# Mutating a nanobody against a GIY-YIG domain-containing protein

The target was a GIY-YIG domain-containing protein from Hyphomicrobiales.

Target sequence: MSNLPFRPYTSVSPPTILWHGQSGVRYPFELWPIGTVFRDHPGVYIFCKPAANGNWDAVYIGETKSFQSRLTDGLAQHHQWVSIVHCGASHLCVMHVPGGLTLRERIETDLRRHIKTPCNLQ

Starting nanobody, numbered sequentially along the chain: QVQLVETGGGLVQTGGSLRLSCKASGRVSDIQVMGWFRQAPGKERDFVAKILIQLGMITYADSVKGRFTISRDNASNMVYLLMNNLKPEDTAVYYCAASTVIYQDQNTAEDYDYWGQGTQVTVSS

Structure prediction before any mutation:
């Protein structure tokens, strides 16, 4: 059970952005600014930025067993952090994925096969 | 459901101006994106402008940048398109469109679920 702080009541919740995988599945992600305090949940994440044409450009696509560890507590120690900042990422998309590493890796791969990250070559 | 109704179309001379309005009703709190498309005879619906409701981010098609302005009135659920310096190639039926979801790539008509009936804009020489 997570000790994450209760999300304060507001009239605003984060927007949902759908990202396409190579399989044709559309995955629903919550869109948050970089620096958001995340709960201790596993899932898939996308560092992204708005593009001049109004689309969203992905900078880095990853998975983690803990959003809190990877994207909150360990953000500056992320192995791609220097590149992510250099490429101008301003937002994080997160999608909670319970059910283990195999499922998270399948989703991550499906997304990476469709979505290119030209600034941050992987 | 969301309903969209456009007004403000008409006939105008080259160099003139028009303001289009789009009134949203129904489940308006579900709307995440609103935008304008246009369709000339024999052509597909082309993107004109959009606004992301929560973020306030605005995008224009290259062909209208600097001439068209999209804006929004939160209190009335109205979205506007102010069209200045109109040209004959701007002649089209203009449609208001809305989506309850943000897609990472959202500049084509297929990305929008709700549409108005359209309003004719005719720009004469």
């Amino acid at each position: 059970m997570s000790n994450l702080p209760f999300r304060p009541y507001t009239s605003v919740s984060p927007p949902t952005i759908l990202w396409h995988g190579q399989s044709g599945v559309r995955y629903p992600f919550e869109l948050w600014p970089i620096g958001t305090v995340f709960r201790d949940h596993p899932g898939v994440y996308i560092f992204c930025k708005p593009a001049a044409n109004g689309n969203w450009d992905a900078v880095y696509i990853g998975e983690t067993k803990s959003f809190q560890s990877r994207l909150t507590d360990g953000l500056a120690q992320h192995h791609q952090w220097v590149s992510i900042v250099h490429c101008g990422a301003s937002h994080l998309c997160v999608m909670h994925v319970p059910g283990g590493l195999t499922l998270r890796e399948r989703i991550e791969t499906d997304l990476r096969r469709h979505i290119k990250t030209p600034c941050n070559l992987q | 459901q969301v309903q969209l109704v456009e007004t403000g179309g008409g006939l105008v001379q080259t160099g003139g101006s028009l303001r289009l309005s789009c009134k949203a009703s129904g489940r308006v709190s579900d709307i995440q994106v609103m935008g304008w498309f246009r369709q000339a005879p024999g052509k597909e619906r082309d993107f004109v402008a959009k606004i992301l409701i929560q973020l306030g981010m605005i995008t224009y098609a290259d062909s209208v940048k600097g001439r068209f302005t999209i804006s929004r009135d939160n209190a009335s659920n109205m979205v506007y398109l102010l069209m200045n310096n109109l040209k004959p190639e701007d002649t089209a039926v203009y449609y208001c469109a809305a989506s309850t979801v943000i897609y990472q790539d959202q500049n084509t008509a297929e990305d929008y679920d709700y549409w108005g009936q359209g309003t004719q804009v005719t720009v004469s020489s």

All structures and binding effects described here were computed, and none was measured.

## Trial 1: M57L

The binder with M57L was predicted to underperform the parent, here the starting nanobody. In CDR2, M57 had packed against target P50 and W56, but the mutant could not be placed reliably. Branched leucine may have fitted this surface less well than the longer, flexible methionine.

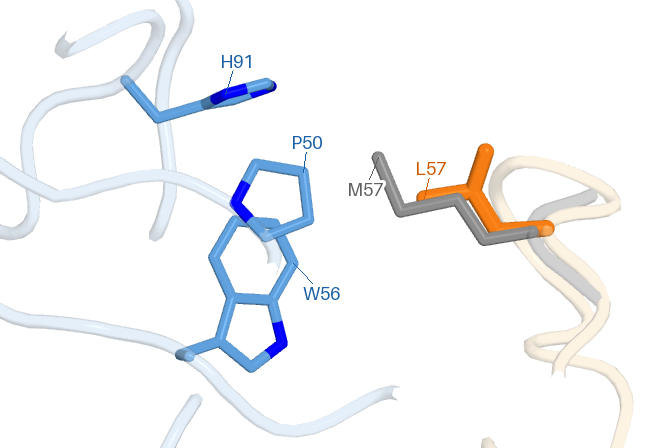
M57L overlaid on the parent's pose near P50, W56 and H91, with the old side chain gray, the new one orange and target residues blue. Each close-up shows one of several predicted models, with close polar atoms joined by dashes; the text goes by what most predictions agree on, which may be fewer bonds.

## Trial 2: M57I and Y103V

Relative to the parent, M57I with Y103V seemed to disfavor complex formation in the model. Y103, in CDR3, had rested on target L18 and hydrogen-bonded to target R26. Valine could not supply that bond, and isoleucine again put a branched residue at 57. The binding arrangement became uncertain, and either mutation could have been responsible.

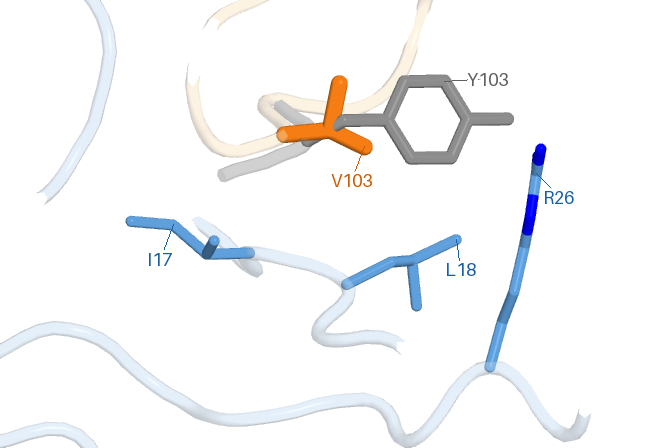
Y103V overlaid on the parent's pose beside target I17, L18 and R26.

## Trial 3: L52D

The sequence containing L52D was predicted to bind more loosely. L52, in CDR2, had lain against target W56, and the mutant gave no dependable complex. Aspartate was probably a poor partner for the indole ring, since burying a charge costs favorable interactions with water.

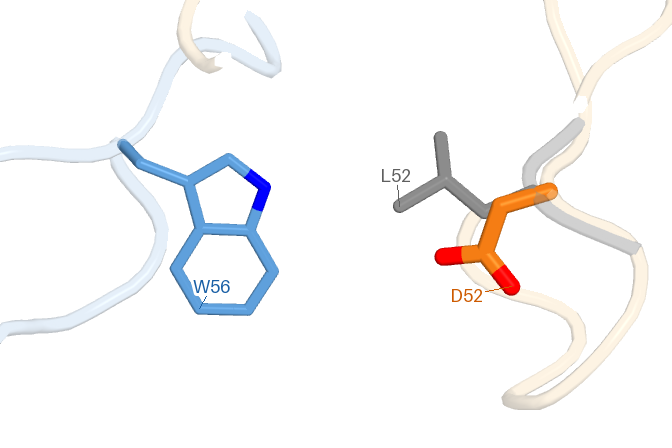
L52D superimposed on the parent's pose next to target W56.

## Trial 4: N107D

The N107D binder fell short of the parent in predicted binding. N107, in CDR3, had hydrogen-bonded to target N55 and the backbone of target N53. Aspartate has a similar shape but is charged and cannot donate a hydrogen bond, which may explain why no clear binding mode emerged.

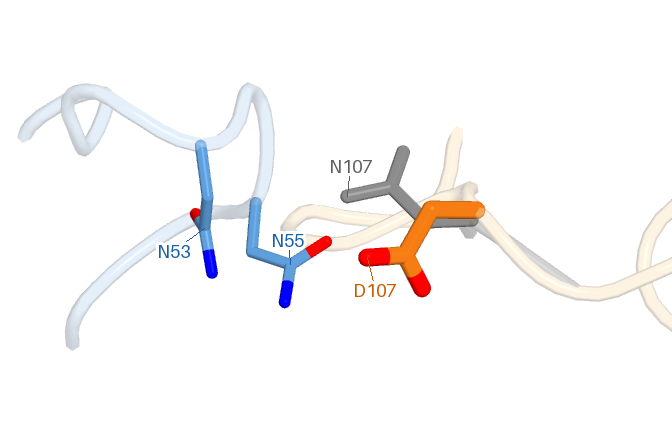
N107D overlaid on the parent's pose near target N53 and N55.

## Trial 5: Q32F

Q32F appeared to hinder modelled complex formation. Q32, in CDR1, had only grazed target P15, and the mutant's placement was uncertain. Aromatic rings often stack well on proline, but this site may have lacked room for one.

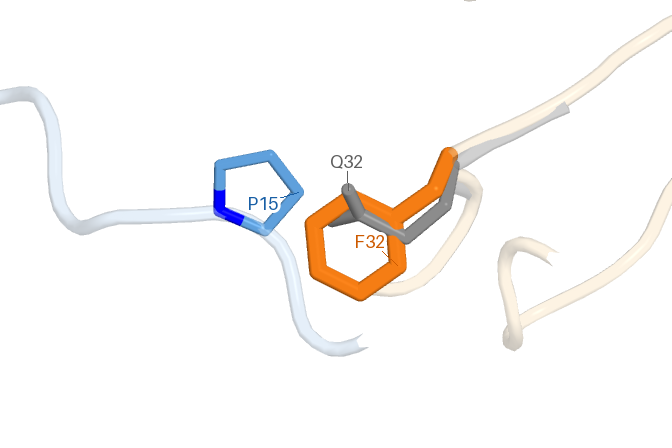
Q32F superimposed on the parent's pose beside target P15.

## Trial 6: Q54L

With Q54L, the nanobody was expected to hold the target less tightly. Q54, in CDR2, had packed against target P15, whereas the leucine variant yielded no trustworthy arrangement. Glutamine's polar tip may have suited the exposed backbone of this target loop better.

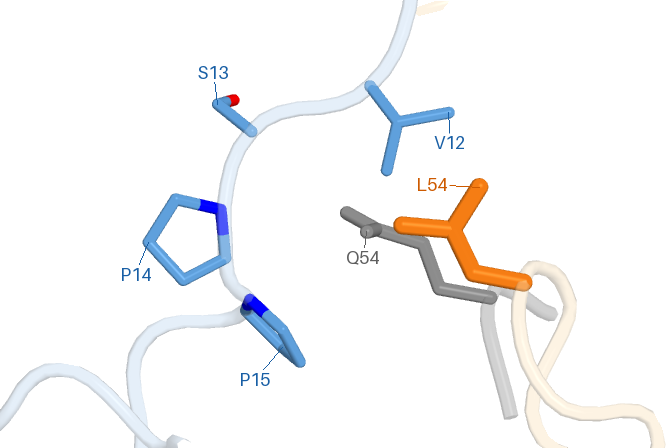
Q54L overlaid on the parent's pose near target V12, S13, P14 and P15.

## Trial 7: D111A

The binder with D111A was predicted to outbind the parent by a wide margin, and became the new parent. Neither residue at this CDR3 position made lasting contact with the target. Elsewhere, binder Q32 settled against target P15, binder V101 reached target T16, and binder Q104 gained a hydrogen bond to the backbone of target W56. Removing the charge may have let CDR3 seat better, although the contacts did not reveal how.

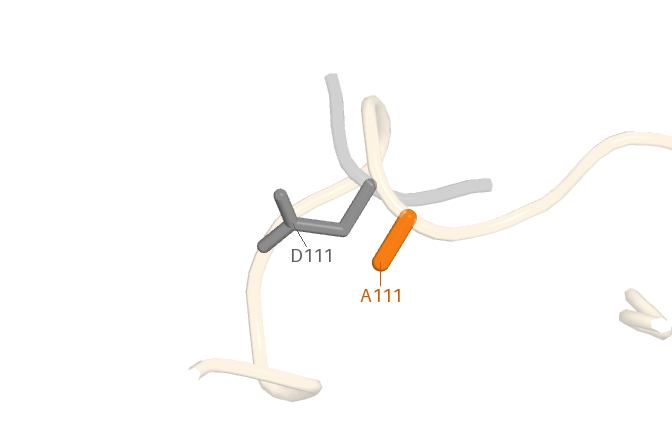
D111A, with no target residue near enough to be drawn.

## Trial 8: S29W

Relative to the parent, S29W seemed to favor complex formation in the model, and it was carried forward. Serine at this CDR1 position had not engaged the target. Tryptophan packed against target L4, P5, R7 and P8, and its backbone hydrogen-bonded to R7. Binder V28, I31 and M34 also closed around target F6, although Q104 lost its recently gained bond. The broad indole apparently helped gather the target's N-terminal segment against the nanobody.

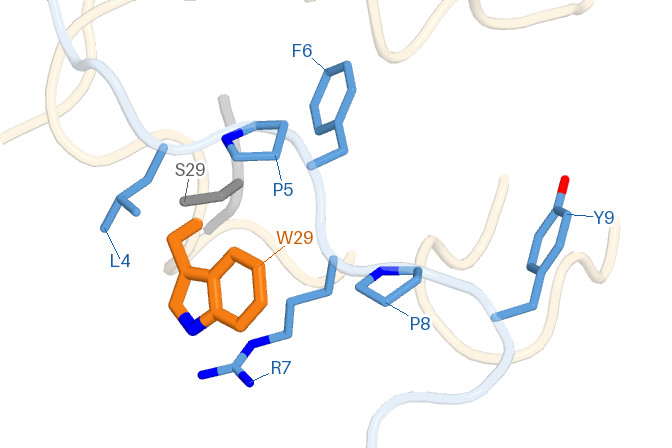
S29W beside the target segment from L4 to Y9.

## Trial 9: I58T

The sequence containing I58T bound more loosely in the prediction. Neither residue at this CDR2 position touched the target consistently, and binder Q104 even gained a hydrogen bond to the backbone of target H20. The contacts did not explain the loss.

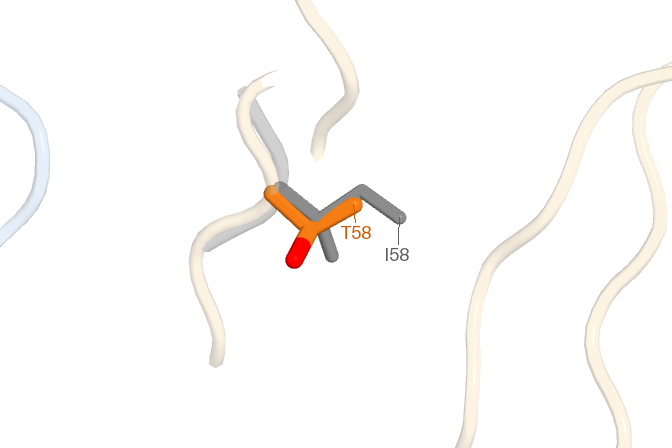
I58T, with no target residue within drawing range.

## Trial 10: I53L

The I53L binder was predicted roughly to match the parent, which was retained. In CDR2, isoleucine had contacted target F6 and R7, while leucine kept only F6. Binder Q54 gained target S11 and binder N77 gained F6, but binder I31 lost F6. These exchanges apparently balanced out.

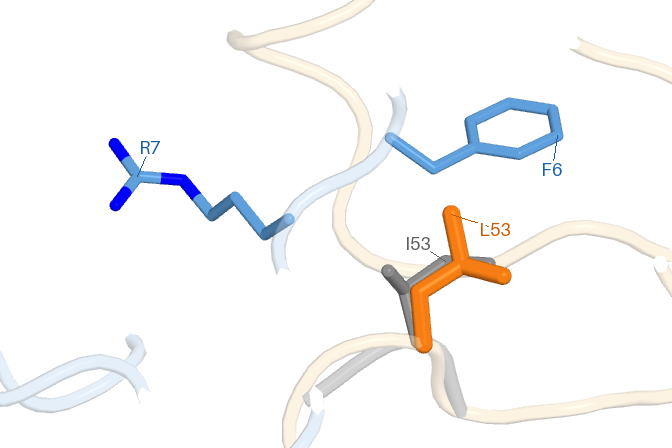
I53L next to target F6 and R7.

## Trial 11: L55A

L55A strongly disfavored modelled complex formation. In CDR2, L55 had filled a hydrophobic patch formed by target P15, L31 and W56, which alanine was too short to reach. Its binder neighbors also lost their hold: L52 on W56, Q54 on P15 and M57 on P50. Despite new contacts from binder M57 and Q104, the large loss suggested that L55 supported the packing of the whole loop.

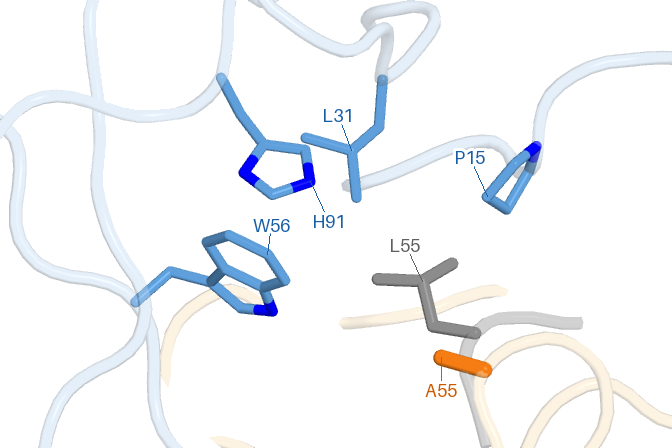
L55A among target P15, L31, W56 and H91.

## Trial 12: W29G

The sequence containing W29G was predicted to bind less tightly. Glycine kept none of tryptophan's contacts with target L4, P5, R7 and P8, and binder V28, I31 and M34 released target F6. The missing side chain or the added backbone flexibility could have been the cause.

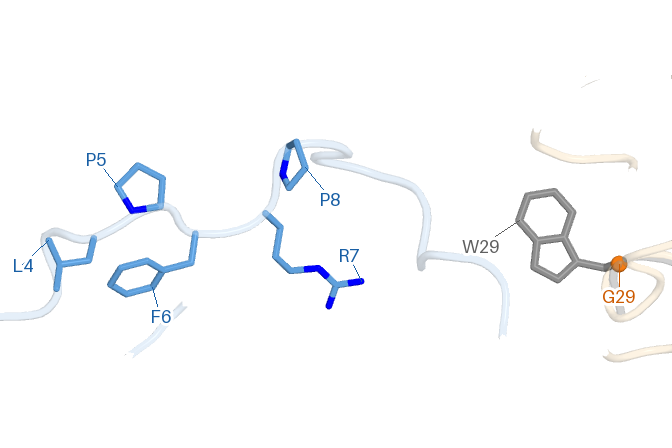
W29G alongside target residues L4 to P8.

## Trial 13: W29V

The binder with W29V was also expected to underperform the parent. Valine lost the same contacts as glycine, including the neighboring packing on target F6. A small hydrophobic residue was thus insufficient, suggesting that tryptophan's large, flat surface mattered.

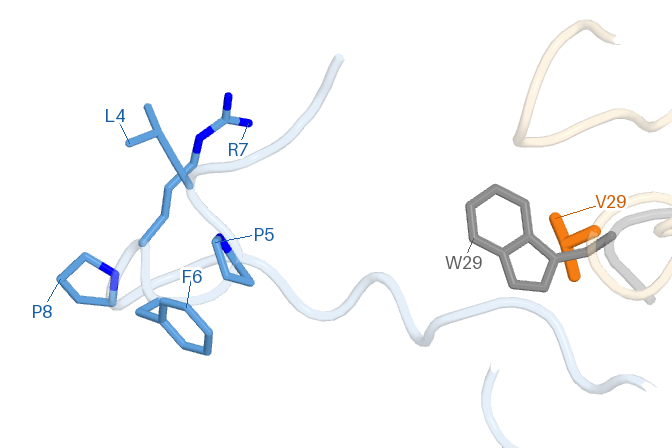
W29V facing target residues L4 to P8.

## Trial 14: I31F

Relative to the parent, I31F seemed to impede complex formation in the model. Isoleucine in CDR1 had packed against target F6, but phenylalanine did not. Binder V28 also lost F6, and binder W29 lost target L4 and P5. The larger ring may have crowded out the N-terminal segment.

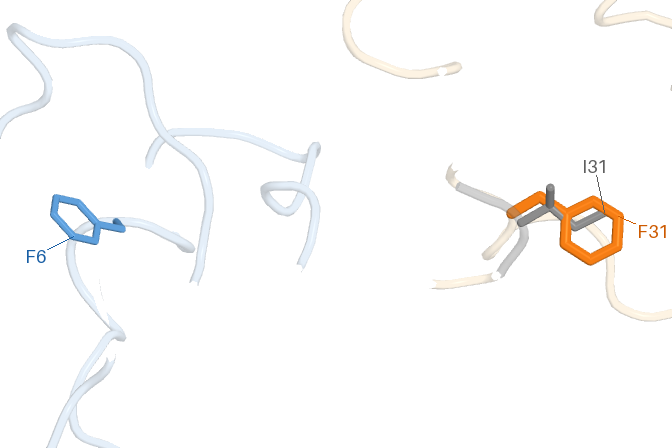
I31F beside target F6.

## Trial 15: I53L and Q104E

The sequence containing I53L and Q104E had weaker predicted binding. L53 again kept target F6 and lost R7. In CDR3, Q104 had packed on target W19 and paired its backbone with those of target L18 and W56. Glutamate retained W19 and W56 and hydrogen-bonded to target H20, but lost the L18 pairing. Because I53L alone had been about neutral, Q104E was the likelier cause, perhaps through partial burial of its charge.

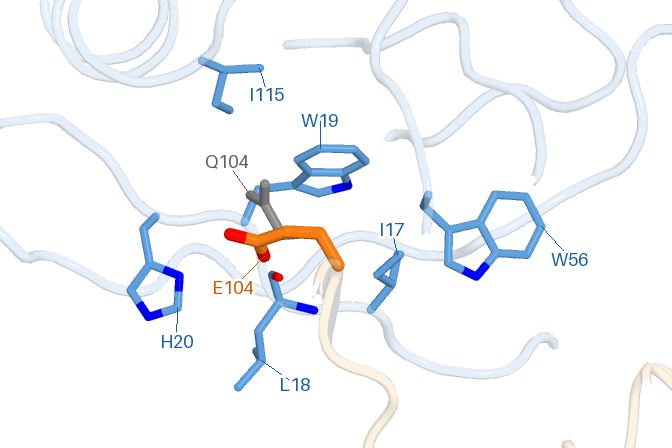
Q104E near target I17, L18, W19, H20, W56 and I115.

## Trial 16: G26L

The G26L binder trailed the parent in predicted binding. G26, in CDR1, had just brushed target S2, and leucine found no stable contact. Binder V28 lost target F6, while binder W29 lost target L4 and P5. Glycine may have permitted a backbone shape that positioned these neighbors.

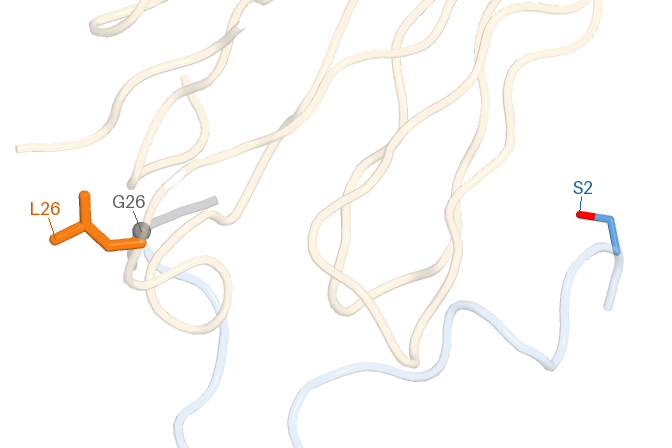
G26L near target S2.

## Trial 17: M34V and Y103K

Together, M34V and Y103K seemed to favor modelled complex formation, and both were kept. In CDR1, valine preserved methionine's packing on target F6. In CDR3, Y103 no longer bonded to target R26 in this parent, and lysine retained its contact with target L18, presumably through its aliphatic stem. Binder Q104 gained a hydrogen bond to the backbone of target W56 but lost its L18 pairing, and binder N74 lost F6. These shifts did not clearly explain the gain, and neither mutation was tested alone.

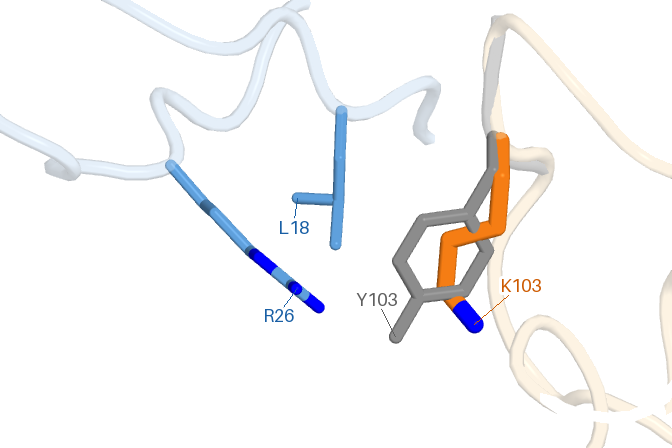
Y103K beside target L18 and R26.

## The final design

The best design carried S29W, M34V, Y103K and D111A. Its interface was modelled with confidence, and its predicted binding far exceeded that of the starting nanobody.

Final sequence: QVQLVETGGGLVQTGGSLRLSCKASGRVWDIQVVGWFRQAPGKERDFVAKILIQLGMITYADSVKGRFTISRDNASNMVYLLMNNLKPEDTAVYYCAASTVIKQDQNTAEAYDYWGQGTQVTVSS

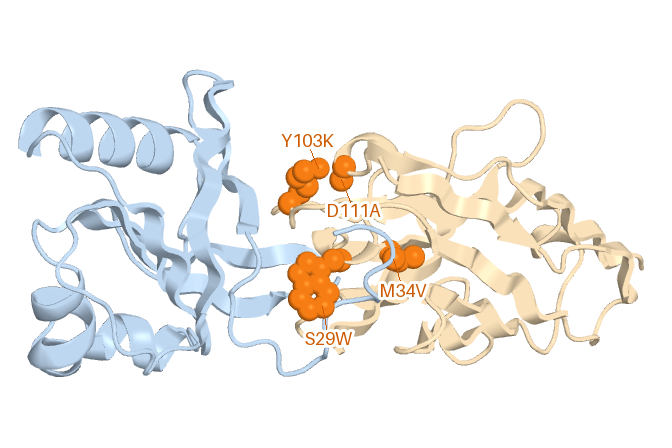
The final complex, with the target pale blue, the binder pale orange and side chains that differ from the start as orange spheres.

## What the target wants from a binder

At the target's N-terminal segment, the predictions favored a broad tryptophan at binder position 29, with aliphatic residues at 28, 31, 34 and 53 surrounding target F6. Small residues at 29, phenylalanine at 31 and leucine in place of G26 were disfavored.

At the patch formed by target P15, L31, P50 and W56, they favored hydrophobic CDR2 side chains: leucine at 52, methionine at 57 and especially leucine at 55. Next to P15, glutamine was preferred to phenylalanine at binder position 32 and to leucine at 54.

In CDR3, the favored design paired the backbone of I102 with target T16 and L18, packed Q104 on target W19 and W56, and hydrogen-bonded residues 105 to 107 to target N53 and N55. The predictions argued against acidic residues at binder positions 52, 107, 111 and probably 104. Even away from the target, they preferred isoleucine to threonine at 58 and strongly favored alanine over aspartate at 111.